Designing a minibinder for translation initiation factor 2

The target is translation initiation factor 2 from Paenibacillus, possibly just one domain of it.

Target sequence: MNKNNKRNSREIQIAKIALIGATIATIGDGIAAYAAALTLDLLENPETETRNAQSSELKTAQAQIDYYINELIQVRNSL

Starting binder: SDELLKEAIEGMSTFLDGSARKLERAINKAEEAVEESGDDDEKDDLKDIIKDLKHILENAIKDLKKFLKSVDSPPERVFVKMLITFFENAKDIL

Predicted structure:
Amino acid sequence: MNKNNKRNSREIQIAKIALIGATIATIGDGIAAYAAALTLDLLENPETETRNAQSSELKTAQAQIDYYINELIQVRNSL
Amino acid sequence: SDELLKEAIEGMSTFLDGSARKLERAINKAEEAVEESGDDDEKDDLKDIIKDLKHILENAIKDLKKFLKSVDSPPERVFVKMLITFFENAKDIL
């Protein structure tokens, strides 16, 4: 097997994994920034209804992140 | 109150711009590696990966647009719109 072909294939696989990881991080950064903004708003407006709604939405977002992470882990493991 | 909202918007925007730049570097590096290889199978595989990543972002955007319909608080509506715009930008970067 040609050394250059083997090294190129390995570099391509690393770059693909890095792209998948960067996309996950991008989604996570967006959700984290949103959660931080909600937390600041909750501190300024500490009404019970607003607090309860924000807590429920954060729990839903966490569940969706966990779901997406698990799907991406399966893809990564199949490489 | 208006000062805190302005700071939240500016902080969110600055942080998300950094994230978009990191994604852009990652896609550019992957495309360069595949292009240098000259391997058509690796090029097709990268296109399939990007298509799947775009699909994930499309679904997230769709969910956020539905969620926006239920958000009554004006500051929260702004934050959701910023998140939608950010995911649309990430999709366009890919």

All structures and outcomes here are computed predictions, not laboratory measurements.

The binder mutations F15Y/S19H/A30L would impair recognition of the target: true or not? True, predicted recognition is greatly impaired, and the starting design stays. In its first helix, F15 rests on target D29 and A33, S19 hydrogen-bonds to target D29, and A30 fits against target A15 and L19. All three replacements are larger and may crowd this face, but the variant cannot be placed reliably on the target.

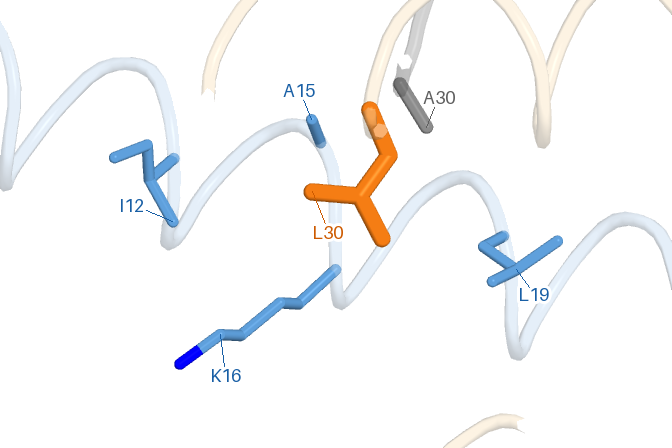
Binder A30L beside target I12, A15, K16 and L19, with the old side chain gray, the new one orange and target residues blue. Throughout, dashed lines are the polar contacts of just the one model drawn; the discussion ignores those that don't recur across predictions.

Is F15W/V34R/L53G/L57F an improvement or a regression over the best design so far? A large predicted regression, so it is dropped. Binder V34 touches target I12, while second-helix L53 covers target L19 and T23 and binder L57 meets target I27. No dependable complex emerges after the changes. Adding charge at a nonpolar contact and putting glycine in a helix are both plausible costs.

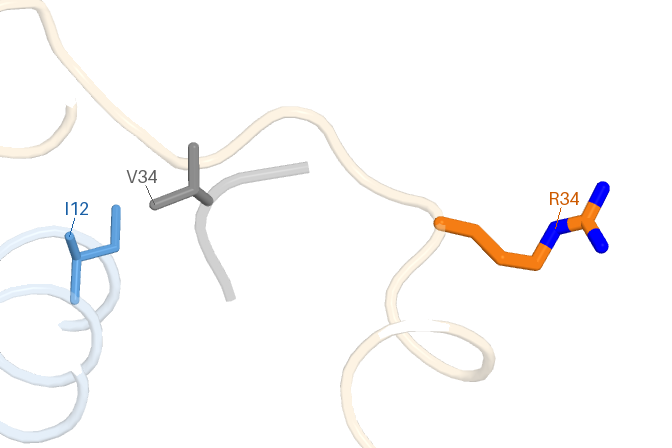
Binder V34R near target I12, with the variant overlaid on the earlier pose.

What is the net effect of A30V/V34N/E42F on binding? A net predicted loss, and the starting design is kept. Binder V34 and second-helix E42 both touch target I12, and E42 also forms a salt bridge with target K16. Asparagine is more polar than valine, and valine suits a helix less than alanine, but the new contacts are too uncertain to identify a cause.

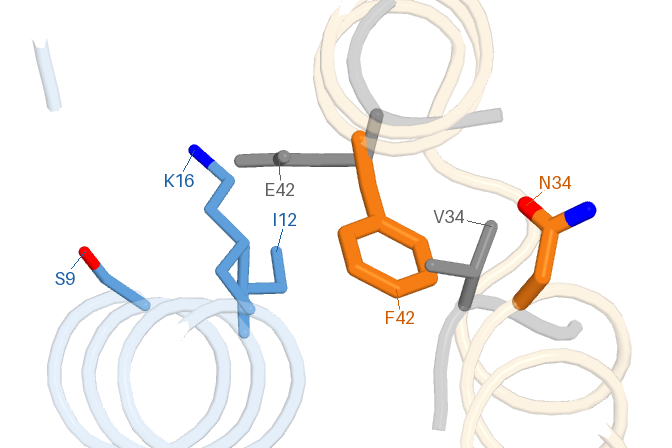
Binder E42F and V34N with target S9, I12 and K16.

What is the effect of A26G/I49V/I56F/L94E? Negative, and strongly so in the prediction, so none is kept. Originally, binder A26 meets target L19, I49 lies against target K16 and I20, and I56 reaches target L72. The binder's terminal L94 only grazes target L19 and T23. Trimming two contact residues may loosen the fit, though the variant's position is unresolved.

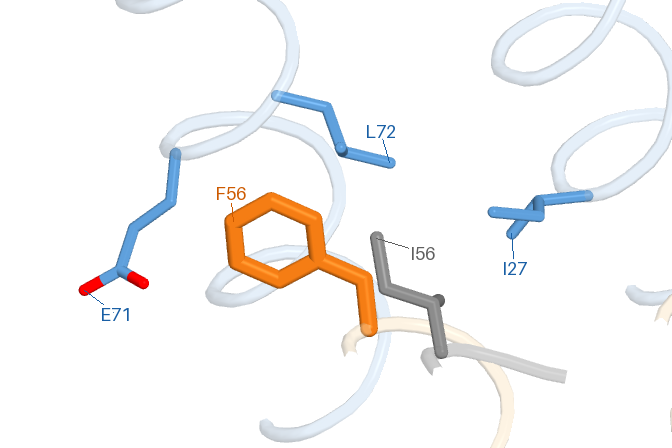
Binder I56F with target I27, E71 and L72.

Is it true that E42K/I49Y/V80I would leave binding unaffected? No, predicted binding drops sharply, and the variant is discarded. Binder E42 and I49 both contact target K16, and third-helix V80 sits on target Y34. Lysine could repel target K16, and tyrosine may be too bulky beside it. Without a trustworthy model of the complex, both ideas remain inferences.

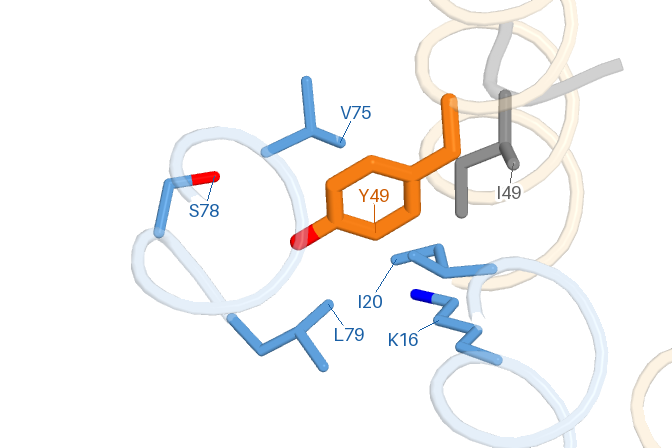
Binder I49Y among target K16, I20, V75, S78 and L79.

Does L16M/L23S/S37I/F67Y improve binding, or is it a liability? It is a serious predicted liability and is set aside. Binder L16 normally contacts target A33, L23 covers target A22 and T23, S37 brushes target I12, and F67 leans on target E57. The variant finds no convincing placement. One possible reason is that serine gives up the nonpolar surface that leucine offers to two small target residues.

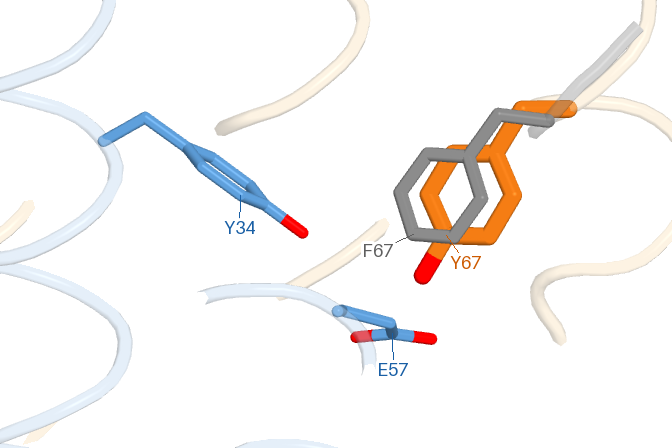
Binder F67Y near target Y34 and E57, with the variant overlaid on the earlier pose.

L5F/E76R would impair recognition of the target: true or not? Not true; predicted recognition improves, and both mutations carry forward. In the binder's third helix, E76 hydrogen-bonds to target Q54 but lies near the like-charged target D41 and E57. R76 still touches target L38 and Q54, and forms a salt bridge with target D41. Turning repulsion into attraction is the likely benefit, since binder position 5 has no steady contact before or after, although neither mutation is tested alone.

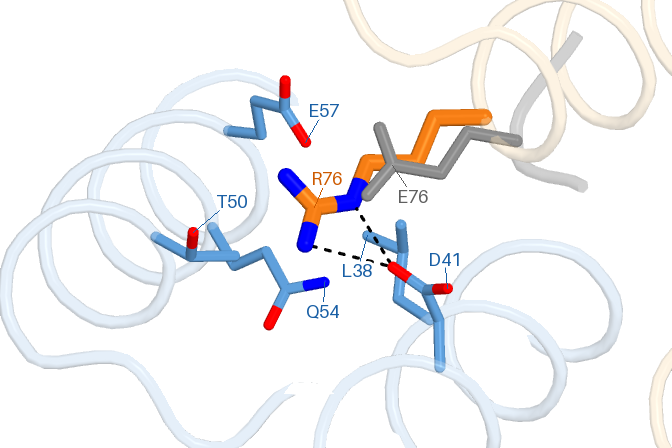
Binder E76R with target L38, D41, T50, Q54 and E57.

Is L23V/I49E/R76H/F79M an improvement or a regression over the best design so far? A large predicted regression, so it goes no further. Mostly uncharged histidine is unlikely to preserve the bridge to target D41. Binder F79 also loses the ring that rests on target Y34 and A37, and I49E brings a charge toward target I20. Any of these could matter, as no reliable arrangement emerges.

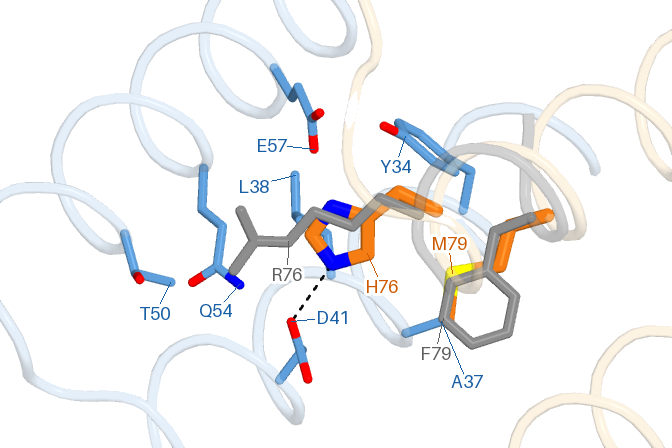
Binder R76H and F79M with target Y34, A37, L38, D41, Q54 and E57.

What is the net effect of E42A/L53W/F67Y/L83V on binding? A heavy predicted loss, leaving the best design so far unchanged. Binder L53 fits against target L19 and T23, where tryptophan may be too large. Binder L83 covers target G30 and Y34, which valine may struggle to reach. Alanine also cannot bridge to target K16, but the variant's uncertain placement leaves the cause open.

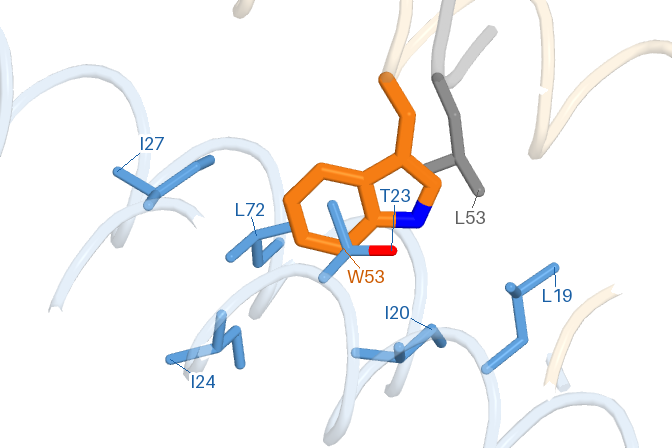
Binder L53W among target L19, I20, T23, I24, I27 and L72.

What is the effect of D2S/P75R/F87Y? Positive, by prediction, and all three are kept. Binder P75 hardly reaches target D41, whereas R75 forms salt bridges with target D41 and E44. Further along the third helix, Y87 retains the contact F87 has with target I27, adds a hydrogen bond to its backbone and touches target G30. Binder S2 merely skims target E44. Both third-helix changes plausibly help, even as binder I56 loses contact with target Y68 and L72.

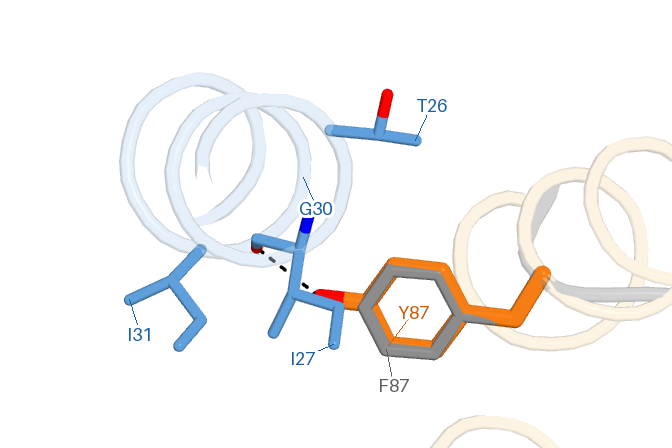
Binder F87Y with target T26, I27, G30 and I31, the old binder overlaid on the new pose.

Is it true that A30P/A33L/F79Q/A90K would leave binding unaffected? No, predicted binding falls steeply, and the mutations are dropped. Proline may distort the binder's first helix where it meets target A15 and L19. Glutamine removes the ring of binder F79, which by now spans target Y34, A37, L38 and D41. These explanations are tentative, because the new complex cannot be modelled with confidence.

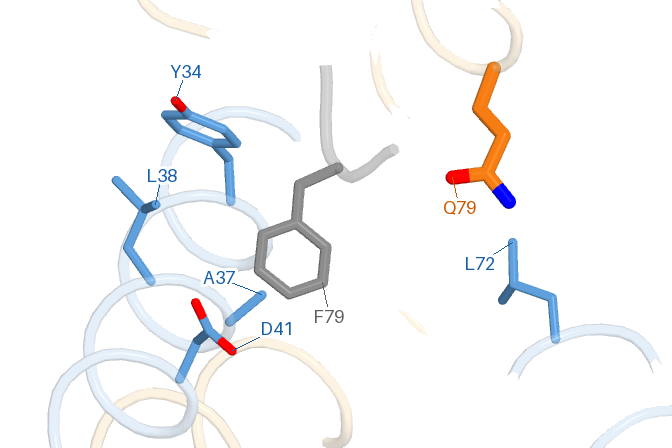
Binder F79Q with target Y34, A37, L38, D41 and L72, the variant overlaid on the earlier pose.

Does K6I/A33W improve binding, or is it a liability? Neither; it is predicted to be about neutral and is not adopted. Binder A33 touches target I12, while W33 instead lies against target R7, E11 and A15. Binder E36 gains a salt bridge with target R7, and binder position 6 makes no lasting contact either way. The added contacts bring no clear advantage, for reasons the structure does not reveal.

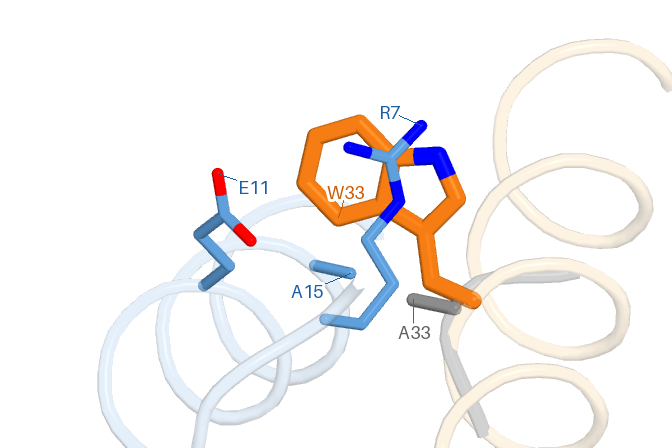
Binder A33W with target R7, E11 and A15, the old binder overlaid on the new pose.

I27K/I56T/A60I/F86H would impair recognition of the target: true or not? Not true; predicted recognition improves, and all four carry forward. In the binder's second helix, A60 has no steady partner, but I60 reaches target I27, I65 and Y68. T56 rests on target Y68 and L72, where I56 only grazed target I27. Binder H86 gives up phenylalanine's contact with target G30 and hydrogen-bonds to the backbone of target T26. Together these gains may outweigh the weaker contact of binder K27 with target L19.

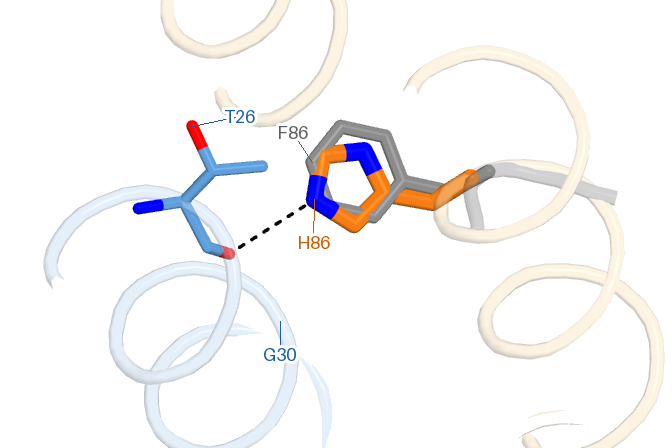
Binder F86H with target T26 and G30, the old binder overlaid on the new pose.

Is A20L/E42A/V71I an improvement or a regression over the best design so far? A large predicted improvement, and all three are retained. In a binder loop, I71 reaches target E57, and first-helix L20 lightly touches target T26; neither predecessor has a steady contact. Binder A42 stays on target I12 but loses the bridge to target K16, which thus appears dispensable here. These modest changes do not explain so large a gain. E42A also appears in an earlier losing variant, so its companions seem to matter.

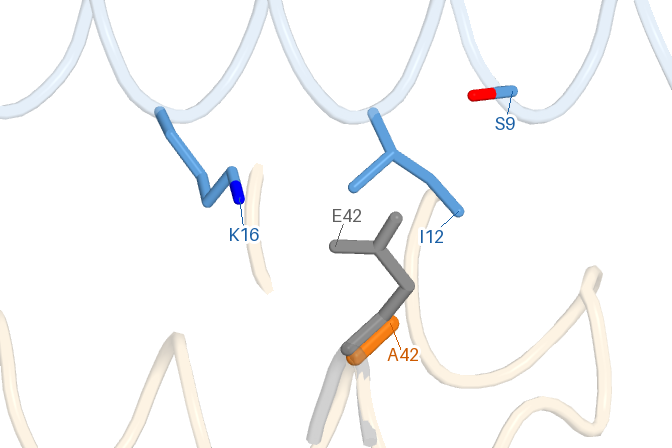
Binder E42A with target S9, I12 and K16.

What is the net effect of F15L/I50V/D63L on binding? A large predicted loss, so none is kept. Binder L15 holds on to target A33 but loses the ring's contact with target D29, and shortening binder I50 nearly ends its contact with target L19. Binder D63 hydrogen-bonds to target Y68, whereas L63 sits against target A61, Q64 and I65. The new nonpolar contacts apparently cannot make up for what is removed.

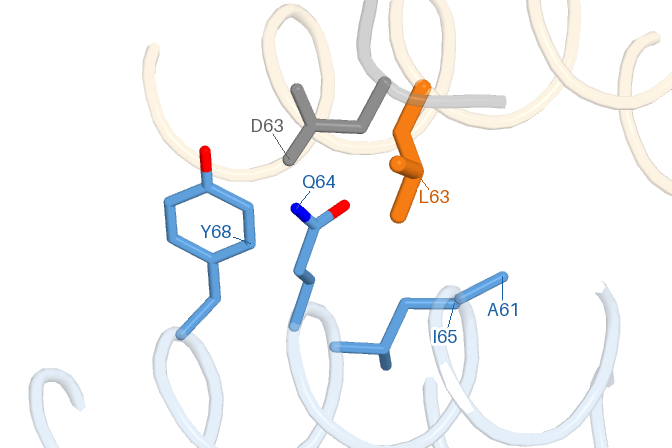
Binder D63L with target A61, Q64, I65 and Y68.

What is the effect of M12L/R75A/R76F? Negative, by a wide predicted margin, and the variant is rejected. At this stage binder R75 pairs with target D41, and R76 with target E57. Both salt bridges disappear, although F76 still touches target L38. Binder position 12 also trades target Y34 for target A37. Losing the charges that complement this acidic patch is a likely cause, though not an isolated one.

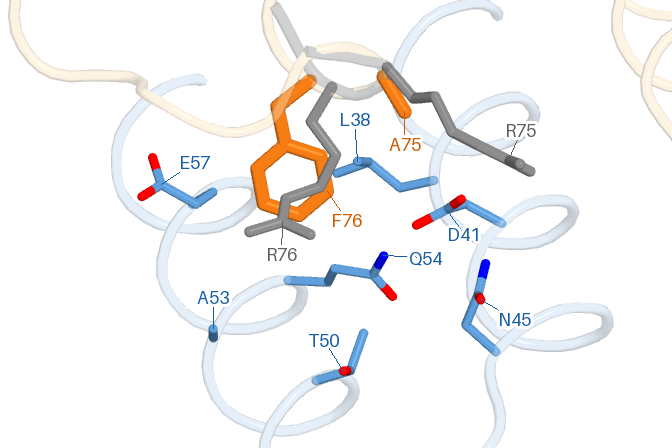
Binder R76F and R75A with target L38, D41, N45, Q54 and E57.

Is it true that R75N/H86S/Y87D would leave binding unaffected? No, predicted binding drops greatly, and these mutations are not kept. The binder loses its salt bridge to target D41 and its hydrogen bonds to the backbones of target T26 and I27. It adopts a different pose, in which N75 and D87 lack steady partners and S86 just grazes target D29 and A32. The original third-helix residues may together help hold it in place.

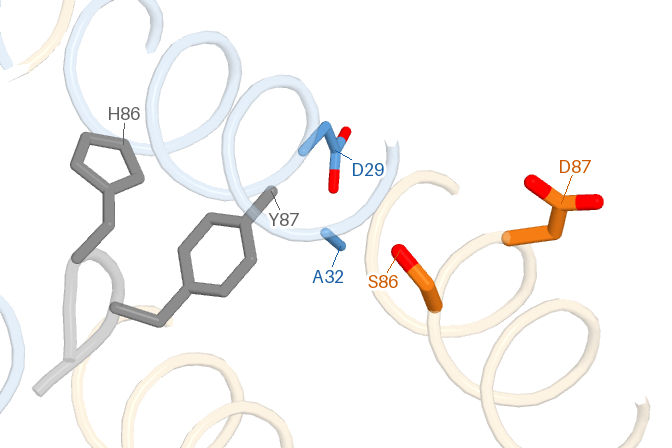
Binder Y87D and H86S with target D29 and A32, the old binder overlaid on the new pose.

Which design is best overall? It is the one completed by A20L/E42A/V71I, which also carries L5F/E76R, D2S/P75R/F87Y and I27K/I56T/A60I/F86H. It is predicted to bind far better than the start, and its interface is modelled with confidence.

Final binder: SSELFKEAIEGMSTFLDGSLRKLERAKNKAEEAVEESGDDDAKDDLKDIIKDLKHTLENIIKDLKKFLKSIDSPRRRVFVKMLITHYENAKDIL

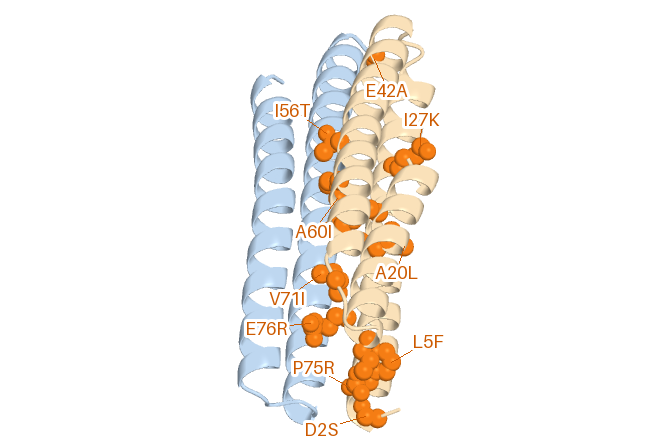
The final complex, with the target pale blue, the binder pale orange and side chains that differ from the start as orange spheres.

What does this target want from a binder? The predictions favor a long, mostly nonpolar face built from all three binder helices. On the first, M12, F15, L16 and L23 cover the target from A22 to Y34, while small A26 and A30 sit against target L19. On the second, medium-sized aliphatic I49, I50, L53, L57 and I60 meet target L19, I20, I27 and I65. On the third, aromatic F79 and aliphatic V80 and L83 gather around target Y34.

The predictions also favor well-placed polar groups: arginines at binder 75 and 76 facing target D41 and E57, and hydrogen-bonding rings at binder 86 and 87 reaching the backbone of target T26 and I27. Binder S19 and D63 supply hydrogen bonds to target D29 and Y68, while alanine suffices at binder 42.

They disfavor variants that remove those arginines or rings, put glycine or proline into the contacting helices, add bulk at binder 30, 49 or 53, or shrink binder L23 or L83. Because every variant combines mutations, these preferences are better supported as a set than one position at a time.